# Editing a nanobody against a putative lactoylglutathione lyase relative

The target was a putative enzyme related to lactoylglutathione lyase, from Microbacteriaceae.

Target sequence: MFSSTTAVPSFSVDDLDAAKSFYGETLGLKVELTEMGTLTLHFGGGGEGFVYPKPDHVPATFTVLNFVVDDVEAAVDDLNARGVTTKIYGDDVSGMQTDEKGIVRGDDGAGFIAWFRDPAGNVLAVLSAS

Starting nanobody, numbered sequentially along the chain: QVQLQESGGGLVQSGGSLRLSCAASRNLFDALSMGWYRQAPGNQRELVASILPFNITNYVDSVKGRFTISRDIAENTVYLQMNSLNPEDTAVYYCKGDYDEGTEIVAYWGKGTQVTVSS

A model of the two together, with the target as the first chain:
Amino acid sequence: MFSSTTAVPSFSVDDLDAAKSFYGETLGLKVELTEMGTLTLHFGGGGEGFVYPKPDHVPATFTVLNFVVDDVEAAVDDLNARGVTTKIYGDDVSGMQTDEKGIVRGDDGAGFIAWFRDPAGNVLAVLSAS
Amino acid sequence: QVQLQESGGGLVQSGGSLRLSCAASRNLFDALSMGWYRQAPGNQRELVASILPFNITNYVDSVKGRFTISRDIAENTVYLQMNSLNPEDTAVYYCKGDYDEGTEIVAYWGKGTQVTVSS
């Protein structure tokens, strides 16, 4: 029975030092290197994630982390200012006709979601709280 | 290798409704995007509606309020509910799936289903 058990998501990267710099310095998360040689990511809501090194890492073909934000456009502007590209899908993907920032917008013109990658090629997203 | 099979087209009078179905041979969660396109004679194929993760939907202006795209993950099927049809909606309707294959995103298309709206 796991209804009262804490669960911690995990995924791999191919370069742990690059991942530590990206999640810690670029994204601004609290990041710790463990004695086992893994990273612990501390999220704003109190949750954690584990990142482990895998020399033959193959990026998932799906989003591994979703960062829920109040203002997607502001989050994208901050990411772009830090050198993170948020336009990772081409115009040939249905419904992805976005600006140069890669923001998918709702009917009211507000930014809803944008995708980006970590250094290992894992897909991440920022998406609107509302 | 993804197979998409459309059904539900046909002849309908103006003001009527049709529901198109697109059965996918691969899990819809693997799709980055599913969409409906249409092509009338002499025209280029145009996007009508699309559905992305978190049920983000997009519609061409001419169908907003009349068409609804949806999906049923358990049945592995995408739908297009078409209401208040008019003769301008007459076209072959195609289902498209955009799948992330790791190194590239690959588009798969159905064979199409004819929708004919009589006045």

All structures and outcomes here were computed, and remain predictions unverified by measurement.

## The CDRs and the target's nonpolar surface

Round 1 made Phe54→Asp/Ile105→Leu, which, per the model, probably impaired target recognition severely. In the starting binder, Phe54 of CDR2 lay on the target's strand residues Phe112, Ile113 and Leu127, while Ile105 of CDR3 met target Tyr89 and Val93. The variant could not be placed reliably. A charge on that greasy patch seemed the likelier problem, though neither edit was tested alone.

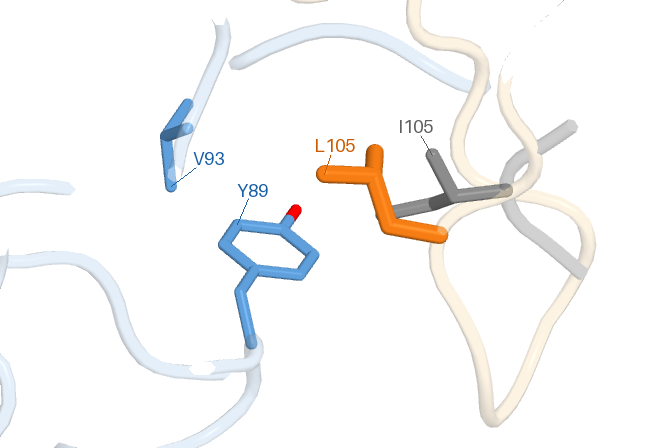
Binder Ile105→Leu, old side chain gray and new orange, with target Tyr89 and Val93 in blue. Throughout, dashed lines are the polar contacts of just the one model drawn; the text counts only contacts that most of the models share.

After Ser33→Phe/Leu52→Met/Asp98→His in round 2, the binder was predicted to hold on far more loosely than the starting design. Binder Ser33 (CDR1) and Asp98 (CDR3) had hydrogen-bonded to target Ser94, and Leu52 (CDR2) had rested against target Gly95, Met96 and Val104. No dependable pose emerged; the new rings may have crowded the polar site around Ser94.

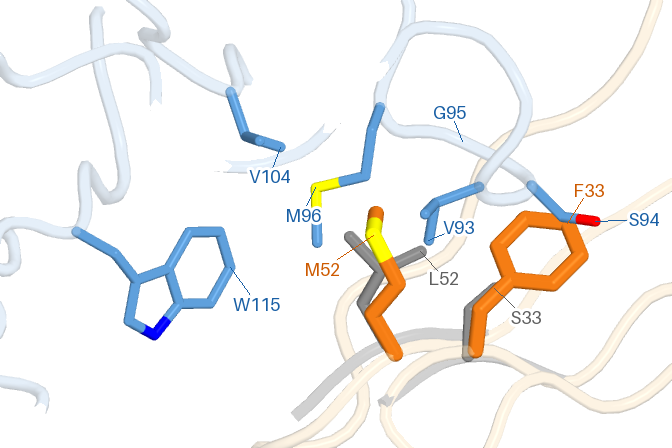
Leu52→Met/Ser33→Phe overlaid on the earlier pose, near target Ser94, Met96 and Val104.

For predicted binding, round 3's Leu32→Ile/Phe54→Met/Ile56→Arg was highly detrimental. Leu32 in CDR1 had contacted target Tyr89, Val93 and Met96, and Ile56 in CDR2 had covered target Val104 and Phe112, beside binder Phe54. The new arrangement was uncertain, but losing a ring and adding a charge plausibly suited this nonpolar surface poorly.

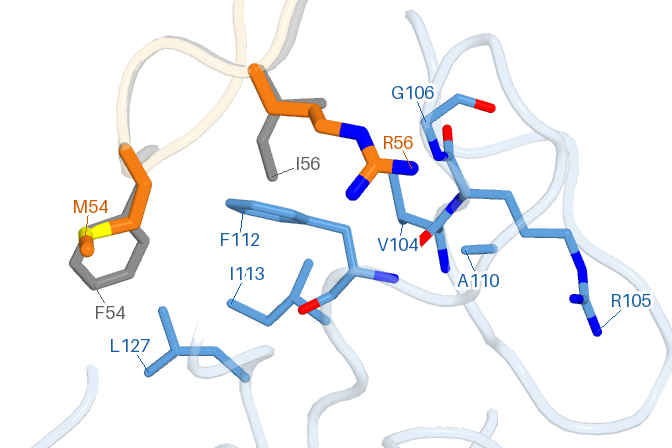
Phe54→Met/Ile56→Arg overlaid on the earlier pose, near target Val104, Phe112 and Leu127.

In round 4, Ser50→Arg/Leu52→Glu/Asp98→Asn sharply lowered computed binding. Binder Ser50 (CDR2) and Asp98 had both touched target Ser94, while Leu52 faced nonpolar loop residues. With no trustworthy pose, one could only infer that long, charged side chains fitted badly in these close quarters.

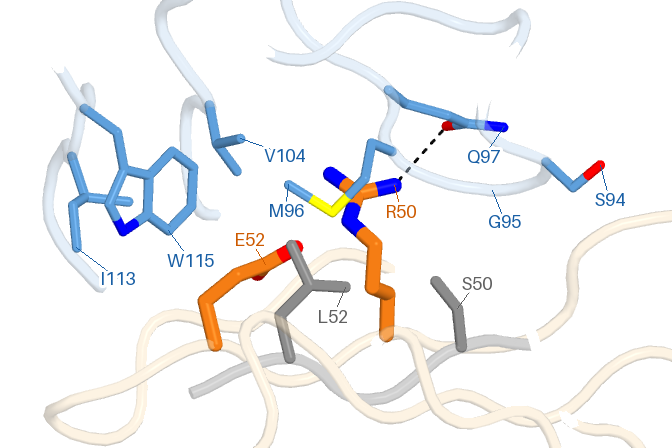
Leu52→Glu/Ser50→Arg with target Ser94, Met96 and Val104.

Round 5's binder, with Leu52→Ala/Asp100→Leu, was expected to bind far less avidly than the starting design. Asp100 in CDR3 had leaned on target Thr61. Alanine was probably too short to replace Leu52 against target Met96 and Val104, but the complex was too uncertain to show this, and either edit could have been responsible.

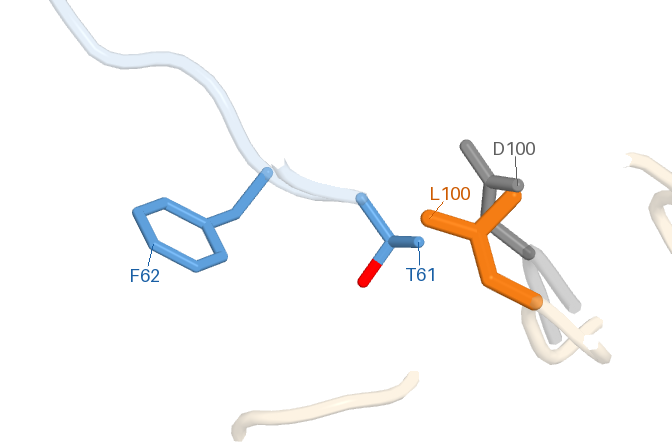
Asp100→Leu overlaid on the earlier pose, beside target Thr61 and Phe62.

Put simply, Leu32→Trp/Ile56→Met in round 6 made the modelled binder stick much less tightly. Both original residues had made nonpolar contacts, with target Tyr89 and Phe112 respectively, among others. The replacements were also hydrophobic, yet gave no convincing pose, suggesting that size and shape mattered too.

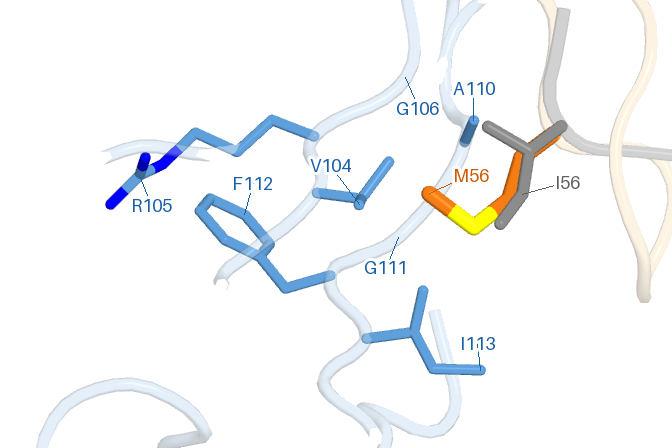
Ile56→Met with target Val104, Phe112 and Ile113.

## Along CDR2

Round 7 made Leu52→Ile/Asn58→Thr, which, per the model, probably enhanced recognition of the target. Ile52 kept leucine's contact with target Val104 and traded Gly95 and Met96 for Trp115. Asn58 had only grazed target Gly95; Thr58 also brushed Arg105, Gly106 and Asp107.

Nearby, the backbones of binder Thr57 and Tyr59 gained hydrogen bonds to target Asp107, and binder Phe54 exchanged target Phe112 for Asn66. Both new residues were β-branched, a shape that favors extended backbone, so they may have aligned CDR2 with the Asp107 loop. The pair was carried forward, with the credit undivided.

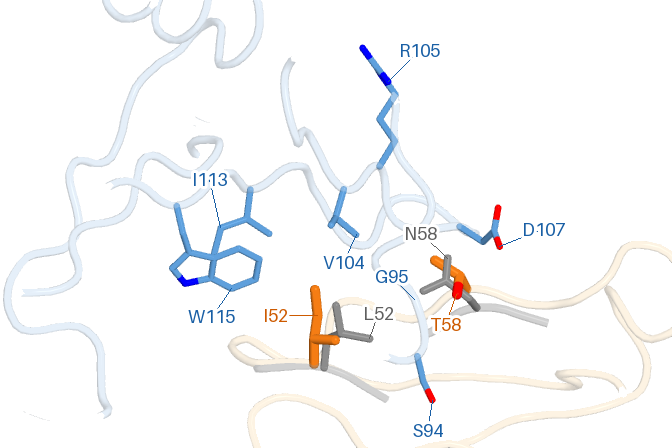
Leu52→Ile/Asn58→Thr with target Val104, Asp107 and Trp115.

After Ser50→Phe/Ile56→Met in round 8, the predicted hold was far looser than that of the best design so far. There, binder Ser50 sat against target Ser94, and Ile56 against target Gly111 and Ile113. The variant's position was unresolved. Phenylalanine may have overfilled serine's space, although Met56 had now appeared in two losses.

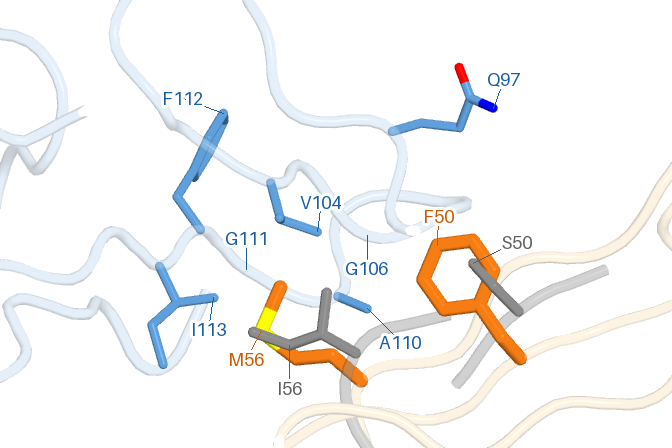
Ile56→Met/Ser50→Phe with target Gln97, Gly111 and Ile113.

For modelled binding, round 9's Ile52→Val/Phe54→Trp/Asp100→Asn was strongly detrimental. The shorter Val52 touched target Gly95 instead of Val104 and Trp115. Trp54 kept target Leu127 but swapped Asn66 and Ile113 for Phe112, while Asn100 stayed on target Thr61. Target Asp107 lost its hydrogen bonds to binder Thr57 and Tyr59 and its salt bridge to framework Lys64, suggesting that altered packing had pulled CDR2 out of alignment.

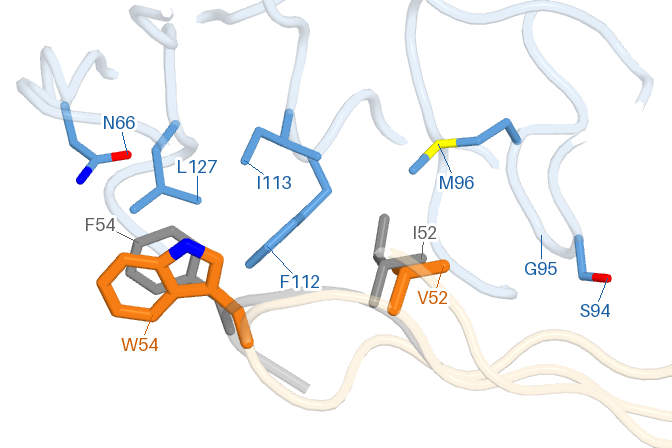
Phe54→Trp/Ile52→Val with target Gly95, Phe112 and Leu127.

In round 10, Thr57→His/Tyr59→Phe/Tyr99→Trp raised predicted binding. His57 kept the backbone-to-backbone hydrogen bond with target Asp107 and added packing against Ala110. Phe59 kept its own backbone bond to Asp107 but lost tyrosine's packing there. Neither residue at CDR3 position 99 made lasting contact. Main-chain bonds can survive a change of side chain, and the Ala110 contact may have supplied the gain, though no edit was isolated. All three were carried forward.

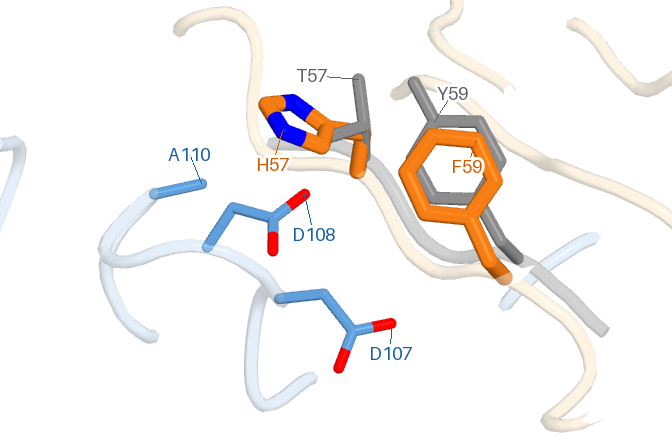
Thr57→His/Tyr59→Phe with target Asp107, Asp108 and Ala110.

## Around the target's Ser94 and Asp107 loops

With Ser50→Gly/Asp98→Leu, round 11's binder was expected to bind far less avidly than the best design so far. Binder Asp98 had touched target Val93 and hydrogen-bonded to both backbone and side chain of Ser94. Leucine's side chain could form neither bond, and glycine removed the serine that met Ser94. Either loss might explain why no credible pose appeared.

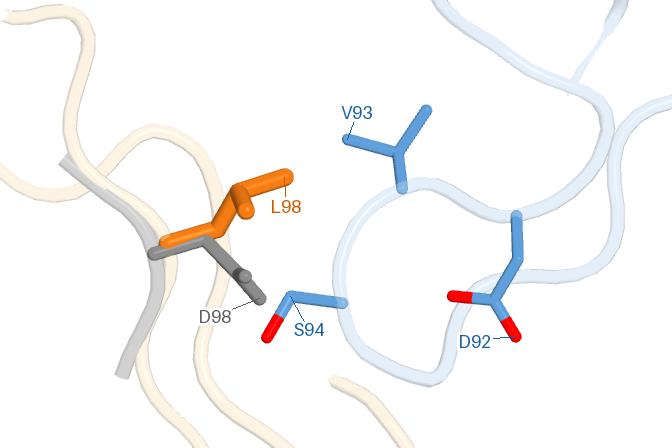
Asp98→Leu with target Asp92, Val93 and Ser94.

In short, round 12's Leu32→Val/Thr58→Glu made the binder stick far less tightly in the model. Binder Leu32 had reached target Tyr89, Val93 and Met96, and Thr58 had skimmed the Asp107 loop. Valine may have fallen short, or glutamate may have repelled Asp107; the pose was too doubtful to tell.

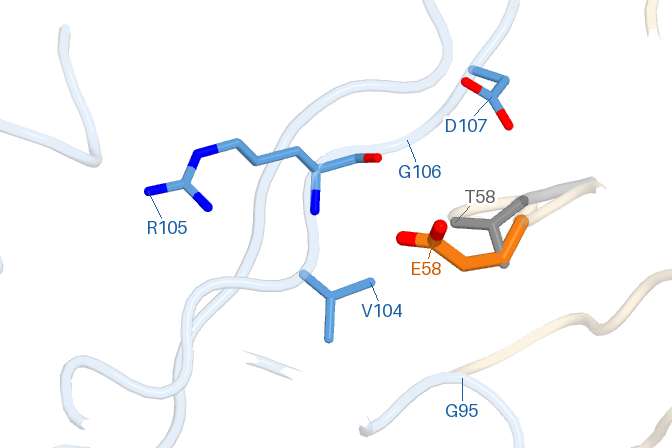
Thr58→Glu overlaid on the earlier pose, near target Arg105, Gly106 and Asp107.

Round 13 made Ser33→Arg/Ser50→Ala/Asp98→Asn, which, per the model, probably impaired recognition greatly. All three original binder residues had converged on target Ser94, with Ser33 and Asp98 supplying hydrogen bonds. No reliable complex resulted, consistent with a snug polar site sensitive to both bulk and bonding pattern.

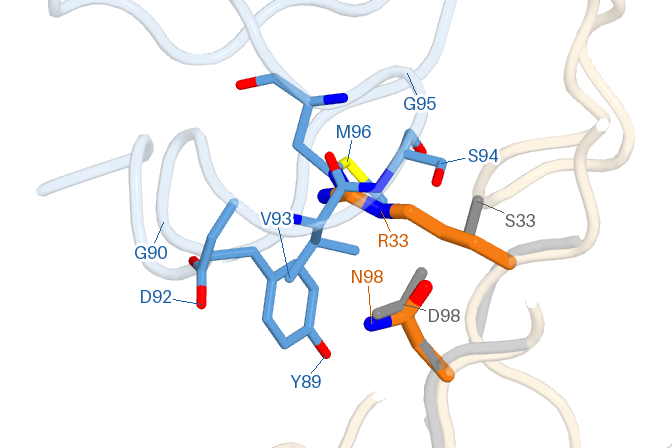
Ser33→Arg/Asp98→Asn overlaid on the earlier pose, near target Val93, Ser94 and Gly95.

After Ile56→Arg/Thr58→Phe/Phe59→Trp in round 14, the computed grip was much looser than that of the best design so far. Arg56 lay on target Phe112 instead of Gly111 and Ile113, Phe58 pressed against target Gln97 and Val104, and Trp59 lost the backbone bond to target Asp107. The binder shifted: its Ser33 left target Ser94 for Gly95, which framework Tyr37 and Leu47 also engaged. The larger side chains seemed to have unseated it at both loops.

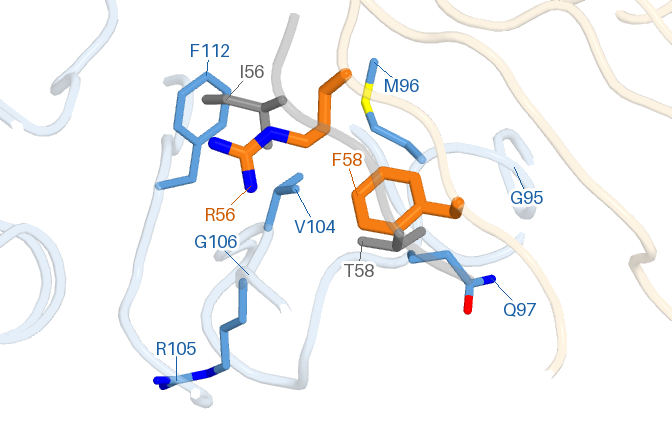
Ile56→Arg/Thr58→Phe with target Gln97, Val104 and Phe112.

For predicted binding, round 15's Ser33→Asp/Asn55→Asp/Ile56→Leu was very detrimental. Binder Ser33 had bonded to the backbone of target Ser94, Asn55 (CDR2) had scarcely reached target Ala110, and Ile56 had met target Gly111 and Ile113. Without a secure pose, added negative charge near acidic target loops and altered branching at 56 both remained possible causes.

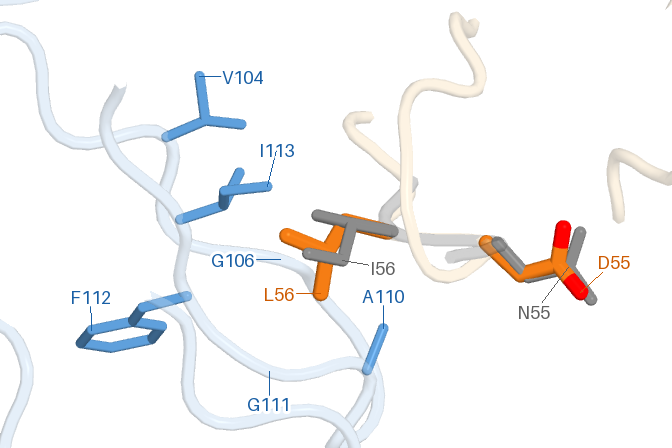
Ile56→Leu/Asn55→Asp overlaid on the earlier pose, near target Ala110, Gly111 and Ile113.

## The charged residues of CDR3

In round 16, Phe59→Tyr/Asp100→Leu lowered modelled binding steeply. The restored Tyr59 kept its backbone bond to target Asp107 and regained packing there, while Leu100 touched target Thr61 as aspartate had. Binder Lys96 gained a hydrogen bond to target Ser94, and Ile52 lost target Trp115. These modest changes did not explain so large a drop.

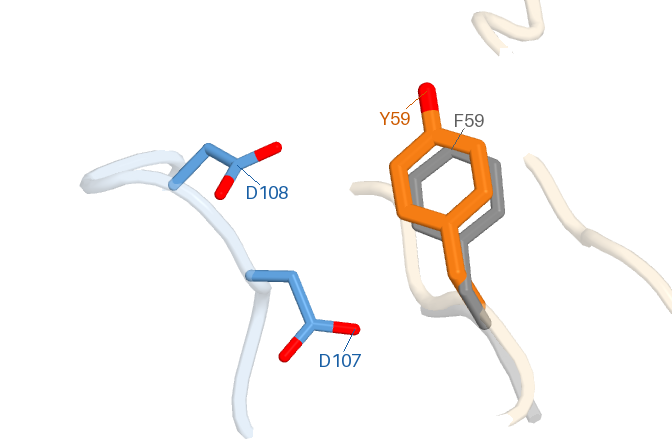
Phe59→Tyr with target Asp107 and Asp108.

Round 17's binder, with Asn55→Glu/Lys96→Arg, was expected to bind less avidly than the best design so far. Position 55 still only brushed target Ala110. Arg96 kept lysine's hydrogen bond to the backbone of target Asp92 and added one to that of Val93. Binder Asp98 and Ile105 gained packing on target Ser94, and Leu47 on target Gln97. However, Ser94 lost its hydrogen bond to binder Tyr37 and its packing with Ser33, and binder Leu32 left Val93. The new contacts apparently did not repay those losses.

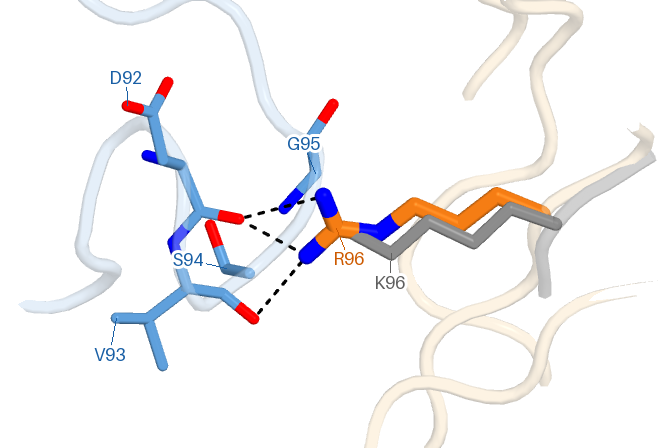
Lys96→Arg with target Asp92, Val93 and Ser94.

## The whole interface

The best design overall came from round 10 and carried Leu52→Ile/Thr57→His/Asn58→Thr/Tyr59→Phe/Tyr99→Trp. It was predicted to bind far better than the start, with a confidently modelled interface.

Final sequence: QVQLQESGGGLVQSGGSLRLSCAASRNLFDALSMGWYRQAPGNQRELVASIIPFNIHTFVDSVKGRFTISRDIAENTVYLQMNSLNPEDTAVYYCKGDWDEGTEIVAYWGKGTQVTVSS

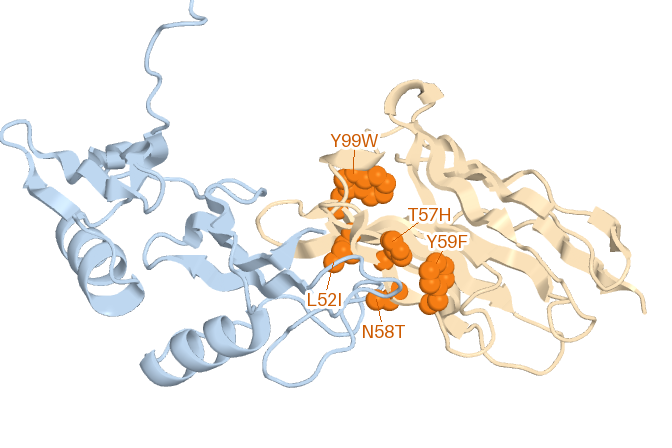
The final complex, target pale blue and binder pale orange, with side chains that differ from the start as orange spheres.

The predictions favored a polar site around target Ser94, built from small serines at binder positions 33 and 50 plus Tyr37 and Asp98. Beside it, binder Lys96 bonded to target Asp92, and aliphatic Leu32 and Ile105 covered target Tyr89 and Val93. They also favored closely fitted hydrophobic residues in CDR2, namely Ile52, Pro53, Phe54 and Ile56, over target Val104, Ile113, Trp115 and Leu127. Target Asp107 was held by binder Lys64 and the backbones of His57 and Phe59, with compact Thr58 between them.

They disfavored bulk or new charge around target Ser94, charge or changed size at binder positions 32, 52, 54 and 56, large or acidic residues at 58, and replacement of Asp98 or Asp100. Since every round combined edits, these preferences were inferred from groups of changes.